User: The target sequence is MHFSYMDILHKKAAALSQSEWEHIRLLNQKITPRSLFDQDLFNGGCLKSTCDNAINKAIETGTTEVLLGWQHGMLISYMIFYCKDNPLSLQSRLAAYEHLGQVGYSDMLVVEPHFQRLGFATSMRRRMKHIAREAKVDVFMTFVRSLPIPNIPSLLSLRKAGAVCGKNLLVLERCLKGMQEPGSDVFLEMVYPTDERKLTVDQTGKIMWQA

The starting binder sequence is MEVEESSSSDGGSDFYNNLRKETVRHYKRNRKLLKEELEELEEQAEQDGDDEIIEEVKYLKRYMKKMDKYFKKLMKFFAEQIANFPDDLADLFR

Folding the sequences together gives this model.
Amino acid sequence: MHFSYMDILHKKAAALSQSEWEHIRLLNQKITPRSLFDQDLFNGGCLKSTCDNAINKAIETGTTEVLLGWQHGMLISYMIFYCKDNPLSLQSRLAAYEHLGQVGYSDMLVVEPHFQRLGFATSMRRRMKHIAREAKVDVFMTFVRSLPIPNIPSLLSLRKAGAVCGKNLLVLERCLKGMQEPGSDVFLEMVYPTDERKLTVDQTGKIMWQA
Amino acid sequence: MEVEESSSSDGGSDFYNNLRKETVRHYKRNRKLLKEELEELEEQAEQDGDDEIIEEVKYLKRYMKKMDKYFKKLMKFFAEQIANFPDDLADLFR
């Protein structure tokens, strides 16, 4: 398999054009749970409402960081993350990690299904860490689905990046009519450094810098 | 292998074990709800023969099978985290 080059464009959410947002929305249609399941691609996908909420929050905030990965005029990856102005709904969770320094939030990392496992997610995360270091962010908090179908590749990739789990799960009840998968979505809350420093967990589950 | 509650606090391993137990509780609830929904749809499919209901039954059966398969992978992830926590690191936090 060839290591294709991806052109990564970085913009604040406020600077994205309507066309750029439309490309993101079209890519999101390919990663619904039903679509990925029918293609035997097993990371559980992203509900349209969840993807739309991430876009709406990014636009509303404006200072949200967006990476667009292009190849031959096609959007093959995007990333939405926060170096500052983190979503207010997450403040209590983010506060638990402020002893580690400046806390950012990684919301979305999407790679087009036919382009997965080609190193593009790694390239996007590398670029994100560079931007985060320039913004003086010390750690990112993120959520990785563990139920109903766990995103195992993301769990393993984040562990390689030095991520450790926080002590609280995020549980989202499915209350929407027409949902195909009854029950709750459960996410691991994970924290990883923006540089070469290492994290560890103490006996109470508190995340600390490793000396 | 049965995963036991530790009476000794190893810090990190107790922490991952608690996350595992909480996750198992949610998995069991999700599985129960999915099974109940599947049984209701199977009854409707027998009564109505509606092609959309029949397709939903097939989807949910495949979904449950994948959910169970990947739950086993998630449990291996937790077991690896518990087993790989170094004892000397735990001592530093005592």

Where do they meet?

Expert: The target is an N-acetyltransferase domain-containing protein from Legionella, possibly just one domain of it. All structures and binding effects here are computed, not measured.

The 94-residue minibinder uses two helices. Helix 1 lies along the target's C165 to V171 stretch, reaching L147 and S184. Helix 2 runs from the target's R34, F37 and F42, across its hydrophobic S146 to P150 patch, to L155 and R159.

User: Would ordering E56N/Y63H give me a better binder?

Expert: No, a far worse one is predicted. In helix 2, E56 forms a salt bridge with the target's R34, and Y63 packs against its F37, P148, I149 and E181. Asparagine removes the charge, and histidine offers a smaller, more polar ring. Either could matter, but this candidate has no reliable pose to inspect. The starting sequence remains the working design.

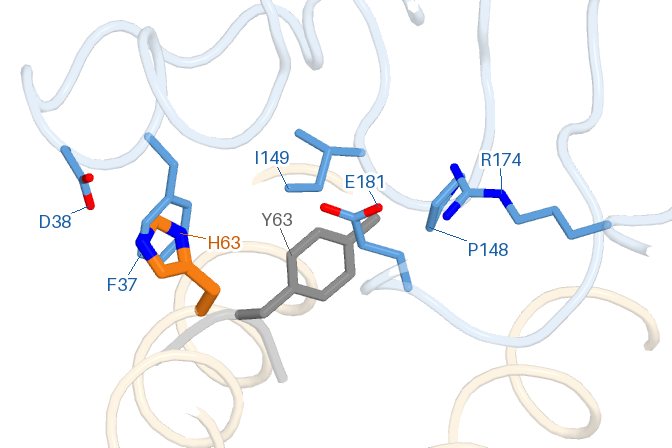
Y63H laid onto the earlier pose near target F37, P148, I149 and E181, with the old side chain gray, the new one orange and target residues blue. Dashes in these pictures mark polar contacts in a single prediction; a bond that most other predictions lack is treated as absent in the text.

User: With N30Y, would you call the result stronger or weaker?

Expert: Weaker, by prediction, so N30 stays. From helix 1, it touches the target's G183 and S184 and hydrogen bonds to the S184 backbone. Tyrosine reaches target P148 and L176 but loses that bond. The hydrogen bonds from binder R29 to target S184 and binder Y59 to target E181 also disappear, suggesting that the extra bulk disrupts a polar fit.

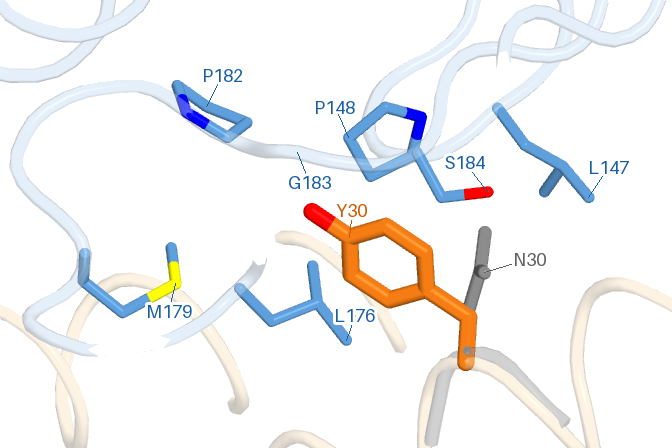
N30Y beside target P148, L176, G183 and S184.

User: Is F15Y favourable for binding?

Expert: It is predicted to be neutral. F15, early in helix 1, rests on the target's C165, G166, K167, V201 and G205. Tyrosine lets go of C165 and G166 while keeping the rest, so its hydroxyl seems tolerated without adding anything. The working design is unchanged.

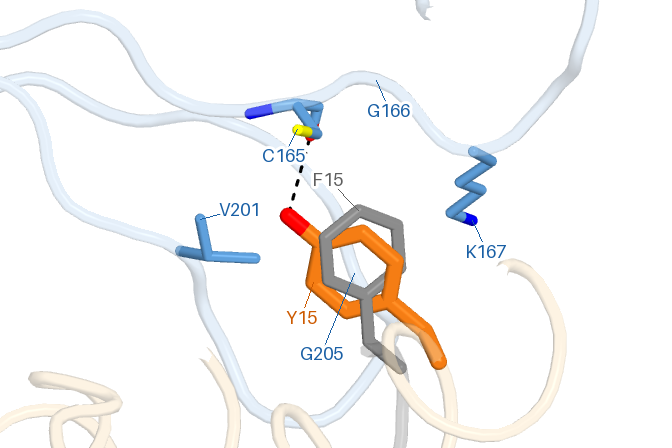
F15Y among target C165, G166, K167, V201 and G205.

User: If we make E22L/E56D, do we lose affinity?

Expert: Yes, predicted affinity falls sharply, and neither is kept. Helix 1's position 22 touches target L169 with either side chain. Aspartate at 56 keeps the charge but is shorter, and only grazes target R34 and Q180. The lost salt bridge is a plausible cause, though E22L may contribute. New contacts from the binder's N-terminus to target L170, V171 and L172 evidently do not compensate.

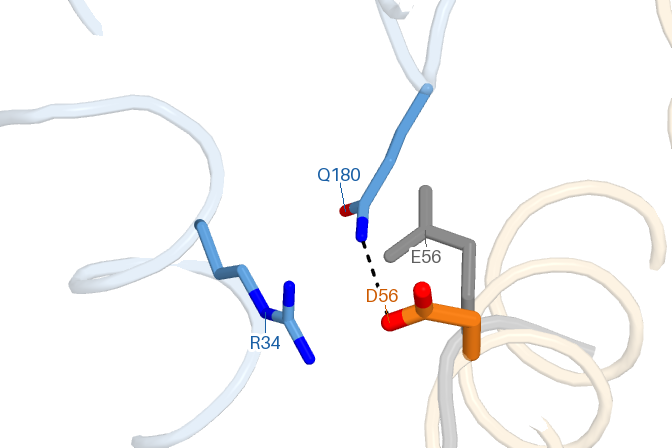
E56D near target R34 and Q180.

User: Does L19V/E56D make the binder less effective?

Expert: Yes, far less effective in the prediction, so both are dropped. Helix 1's L19 packs against target L169. Valine touches K167 as well, while binder F15 loses target C165. Here D56 does keep the salt bridge to target R34, so a broken bridge cannot explain this result. Valine's shorter reach and poorer fit in helices may matter, but E56D, shared with the previous candidate, remains a suspect.

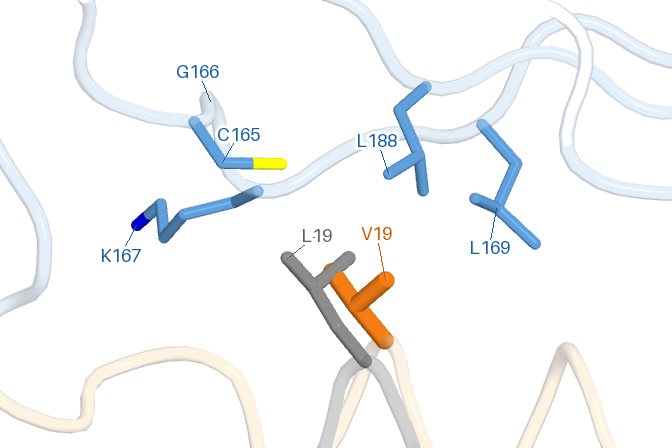
L19V near target C165, K167, L169 and L188.

User: How does G11T/F71M compare with the working design?

Expert: It matches it closely in predicted affinity and is not adopted. Position 11 in helix 1 only skims target Q203 either way. In helix 2, F71 packs against target L147, which methionine hardly reaches. Binder Y70 gains a hydrogen bond to the target's F42 backbone, and binder E80 a salt bridge to target R159, so gains and losses may cancel.

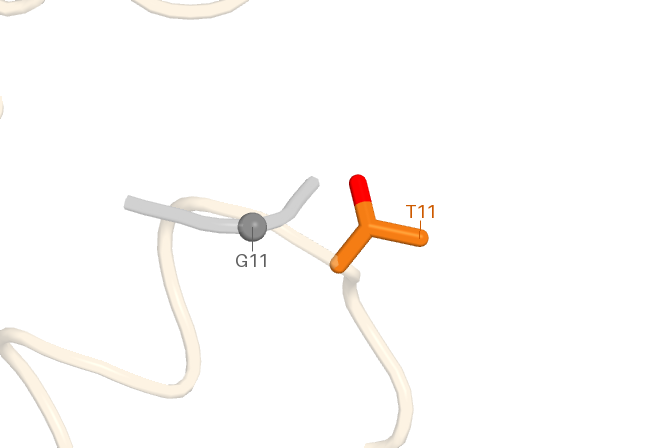
G11T with the old binder laid onto the new pose and no target residue close enough to draw.

User: Would ordering T23D/R62S improve on what I have?

Expert: No, it is predicted to bind far worse, and it is set aside. T23 in helix 1 packs against target L147, while R62 in helix 2 just brushes target F37 and D38. Placing a charge against leucine is probably costly, and serine removes a positive charge near D38. Without a trustworthy pose, these remain untested explanations.

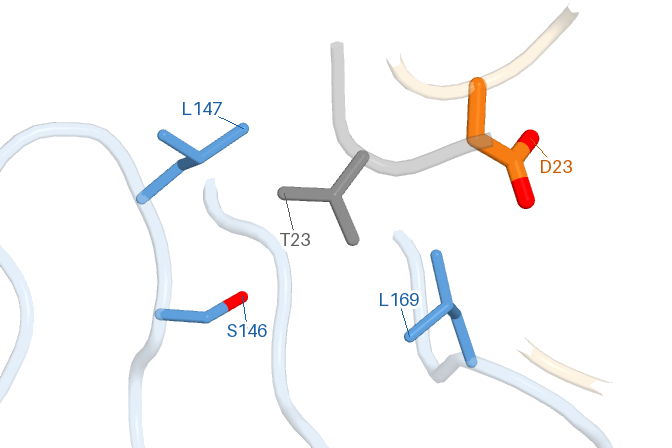
T23D laid onto the earlier pose near target S146, L147 and L169.

User: Would Y16W be stronger or weaker?

Expert: Neither, as predicted binding is comparable. Both rings at this helix 1 position lean on target C165. The larger one finds no further partner, and Y16 stays.

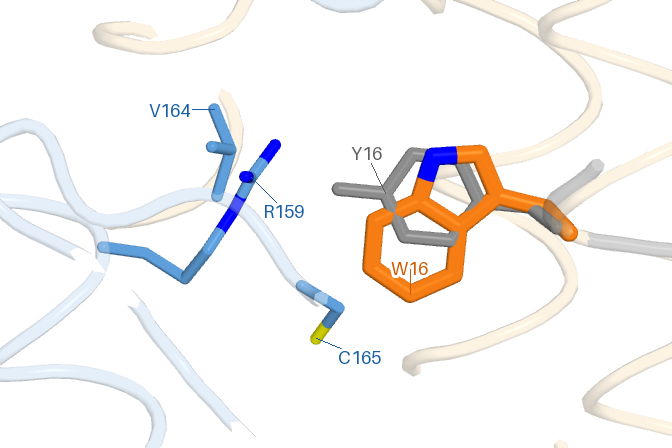
Y16W near target R159, V164 and C165.

User: Is Y70L/N84R a favourable change?

Expert: Yes, it is predicted to be favourable, and it becomes the working design. Both sit in helix 2. Y70 spans target F42, I149 and P150, whereas leucine touches only P150. N84 has no steady contact, and arginine just grazes target R159.

Elsewhere, binder Y16 gains a hydrogen bond to the target's C165 backbone, binder L19 reaches target L188, and binder M67 reaches target I149. Removing the ring may let the helices settle more snugly, but neither substitution can be credited alone.

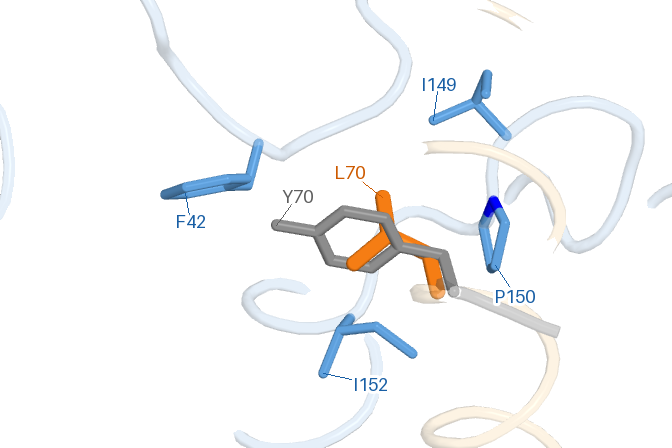
Y70L beside target F42, I149, P150 and I152.

User: Do we lose affinity with F15I?

Expert: No, we gain predicted affinity, and F15I joins the working design. Phenylalanine now touches target K167, V201 and G205. Isoleucine keeps K167 and G205, and binder E22 comes away from target L169. A compact hydrophobic side chain may sit more comfortably here than either ring, though the contacts do not explain the gain.

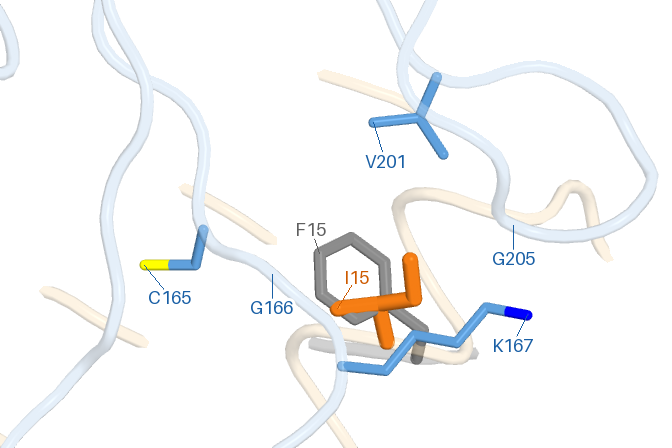
F15I near target K167, V201 and G205.

User: Does E5V/L19F render the binder less effective?

Expert: Yes, predicted binding is much poorer, so neither is kept. Position 5, in the N-terminal loop, has no steady contact either way. L19 now nestles among target C165, L169 and L188. Phenylalanine trades C165 for K167, and binder Y16 loses its hydrogen bond to the C165 backbone. Crowding at 19 seems the likelier cause, although it is not isolated.

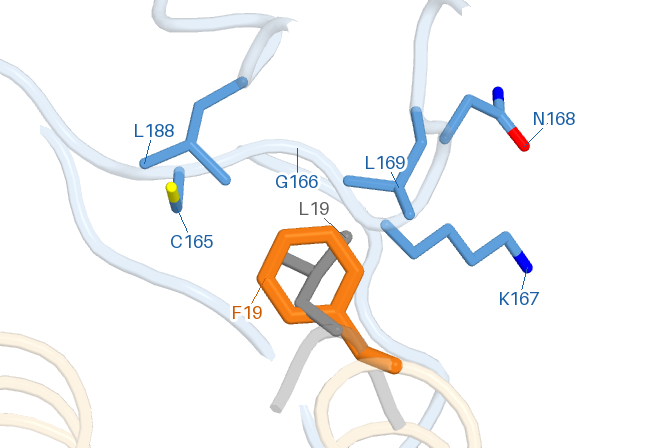
L19F among target C165, K167, L169 and L188.

User: How does L70Q compare in affinity?

Expert: It is predicted to be about level, and L70 stays. Leucine touches target P150, while glutamine touches I149 too. Since a polar side chain of similar size does as well, this position does not appear to need a strongly hydrophobic one.

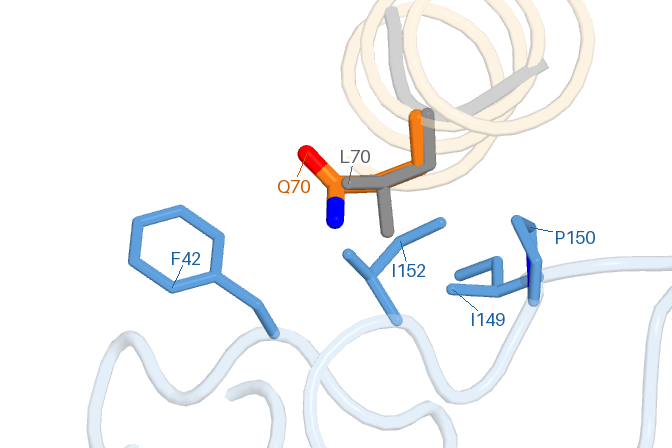
L70Q beside target I149 and P150.

User: Would ordering M67V give me a better binder?

Expert: No, a worse one is expected, so M67 stays. From helix 2, methionine packs against target P148 and I149. Valine keeps I149 and picks up F42, but both it and binder Y63 lose P148. A long, flexible side chain probably fills this spot better, and new hydrogen bonds from binder H26 and E37 to target S184 and G178, respectively, do not make up the difference.

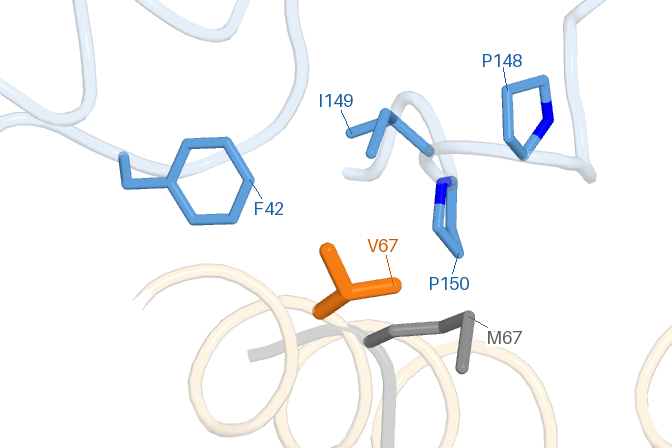
M67V near target F42, P148 and I149.

User: Is H26E/D88M stronger or weaker?

Expert: Much weaker in the prediction, and it is not carried forward. H26 in helix 1 rests on target V171 and V186. With glutamate, the binder adopts a different pose, and position 26 touches target L147 instead. A negative charge plausibly suits those valines poorly. Position 88 in helix 3 has no steady contact either way, but could act through the binder's fold.

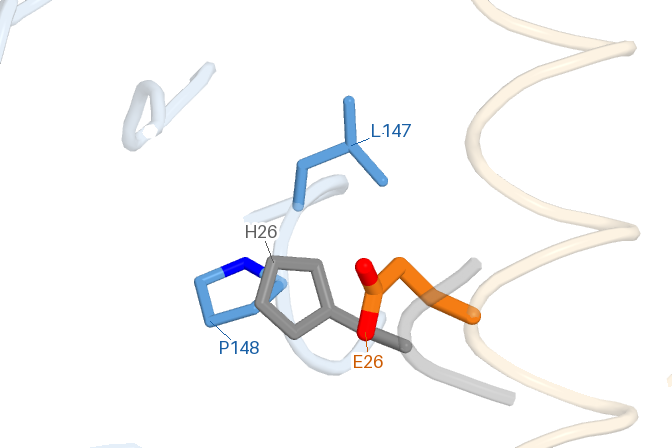
H26E near target L147 and P148, with the old binder laid onto the new pose.

User: Is F85R favourable?

Expert: The predicted effect is neutral. F85, at the end of helix 2, touches target V201, while arginine finds no lasting partner. That hydrophobic contact seems dispensable, but the working design keeps F85.

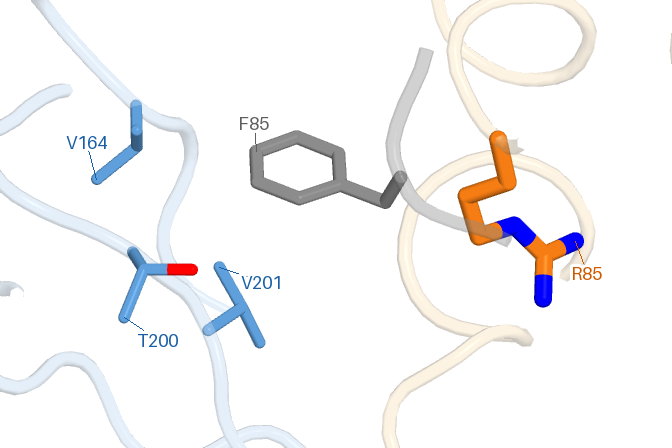
F85R near target V164, T200 and V201.

User: If we make E2T, do we lose affinity?

Expert: No, predicted affinity holds. Neither side chain in this N-terminal loop position steadily contacts the target, which fits the lack of effect. E2 stays.

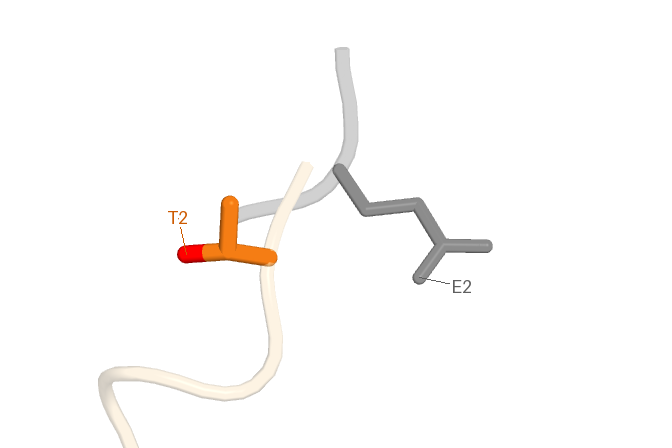
E2T, with no target residue close enough to draw.

User: Does K66Q/D88M make the binder less effective?

Expert: Yes, far less effective by prediction, so the working design stands. K66 in helix 2 lies against target F37 and F42, where its long chain and positive charge could suit the aromatic rings. Glutamine is shorter and neutral. However, no dependable pose emerges, and D88M, though away from the interface, appears in both this candidate and H26E/D88M, so it could be responsible.

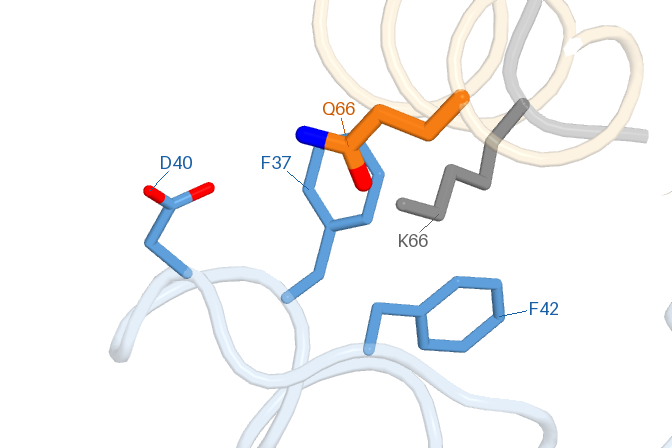
K66Q laid onto the earlier pose near target F37, D40 and F42.

User: Which design is best overall?

Expert: The one carrying F15I/Y70L/N84R, which has a confidently modelled interface and is predicted to bind better than the start. Its sequence is MEVEESSSSDGGSDIYNNLRKETVRHYKRNRKLLKEELEELEEQAEQDGDDEIIEEVKYLKRYMKKMDKLFKKLMKFFAEQIARFPDDLADLFR

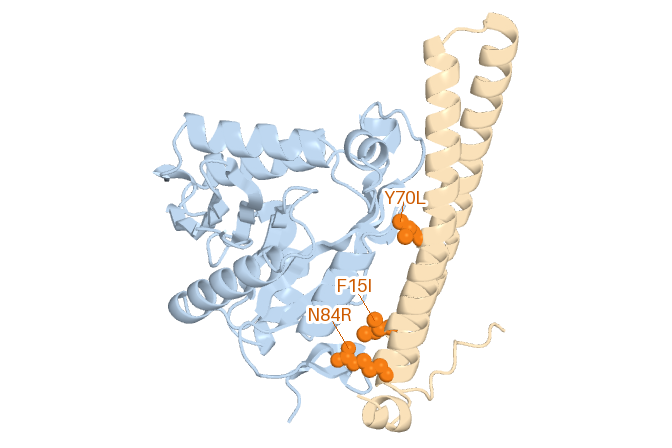
The final complex, with the target pale blue, the binder pale orange and side chains that differ from the start as orange spheres.

User: What does this target want from a binder?

Expert: The predictions favour a close hydrophobic fit with polar anchors. The clearest evidence, from single substitutions, supports a compact isoleucine at binder position 15 against target K167 and G205, asparagine at 30 bonding to the target's S184 backbone, and methionine at 67 over target P148 and I149. Avoid tyrosine at 30 and valine at 67.

Paired substitutions argue less firmly for keeping binder L19 against target L169 and L188, uncharged T23 against L147, H26 on V171 and V186, E56 paired with R34, aromatic Y63 on P148 and I149, and K66 on F37 and F42. Be wary of resizing 19, putting acids at 23 or 26, shortening 56, or making D88M. At 70, leucine or glutamine serves, with R84 present in both cases.

Binder positions 2, 16 and 85 tolerate the substitutions tried. Binder L74, F77 and F78 cover target P150, L155 and L188, respectively, but their importance is untested.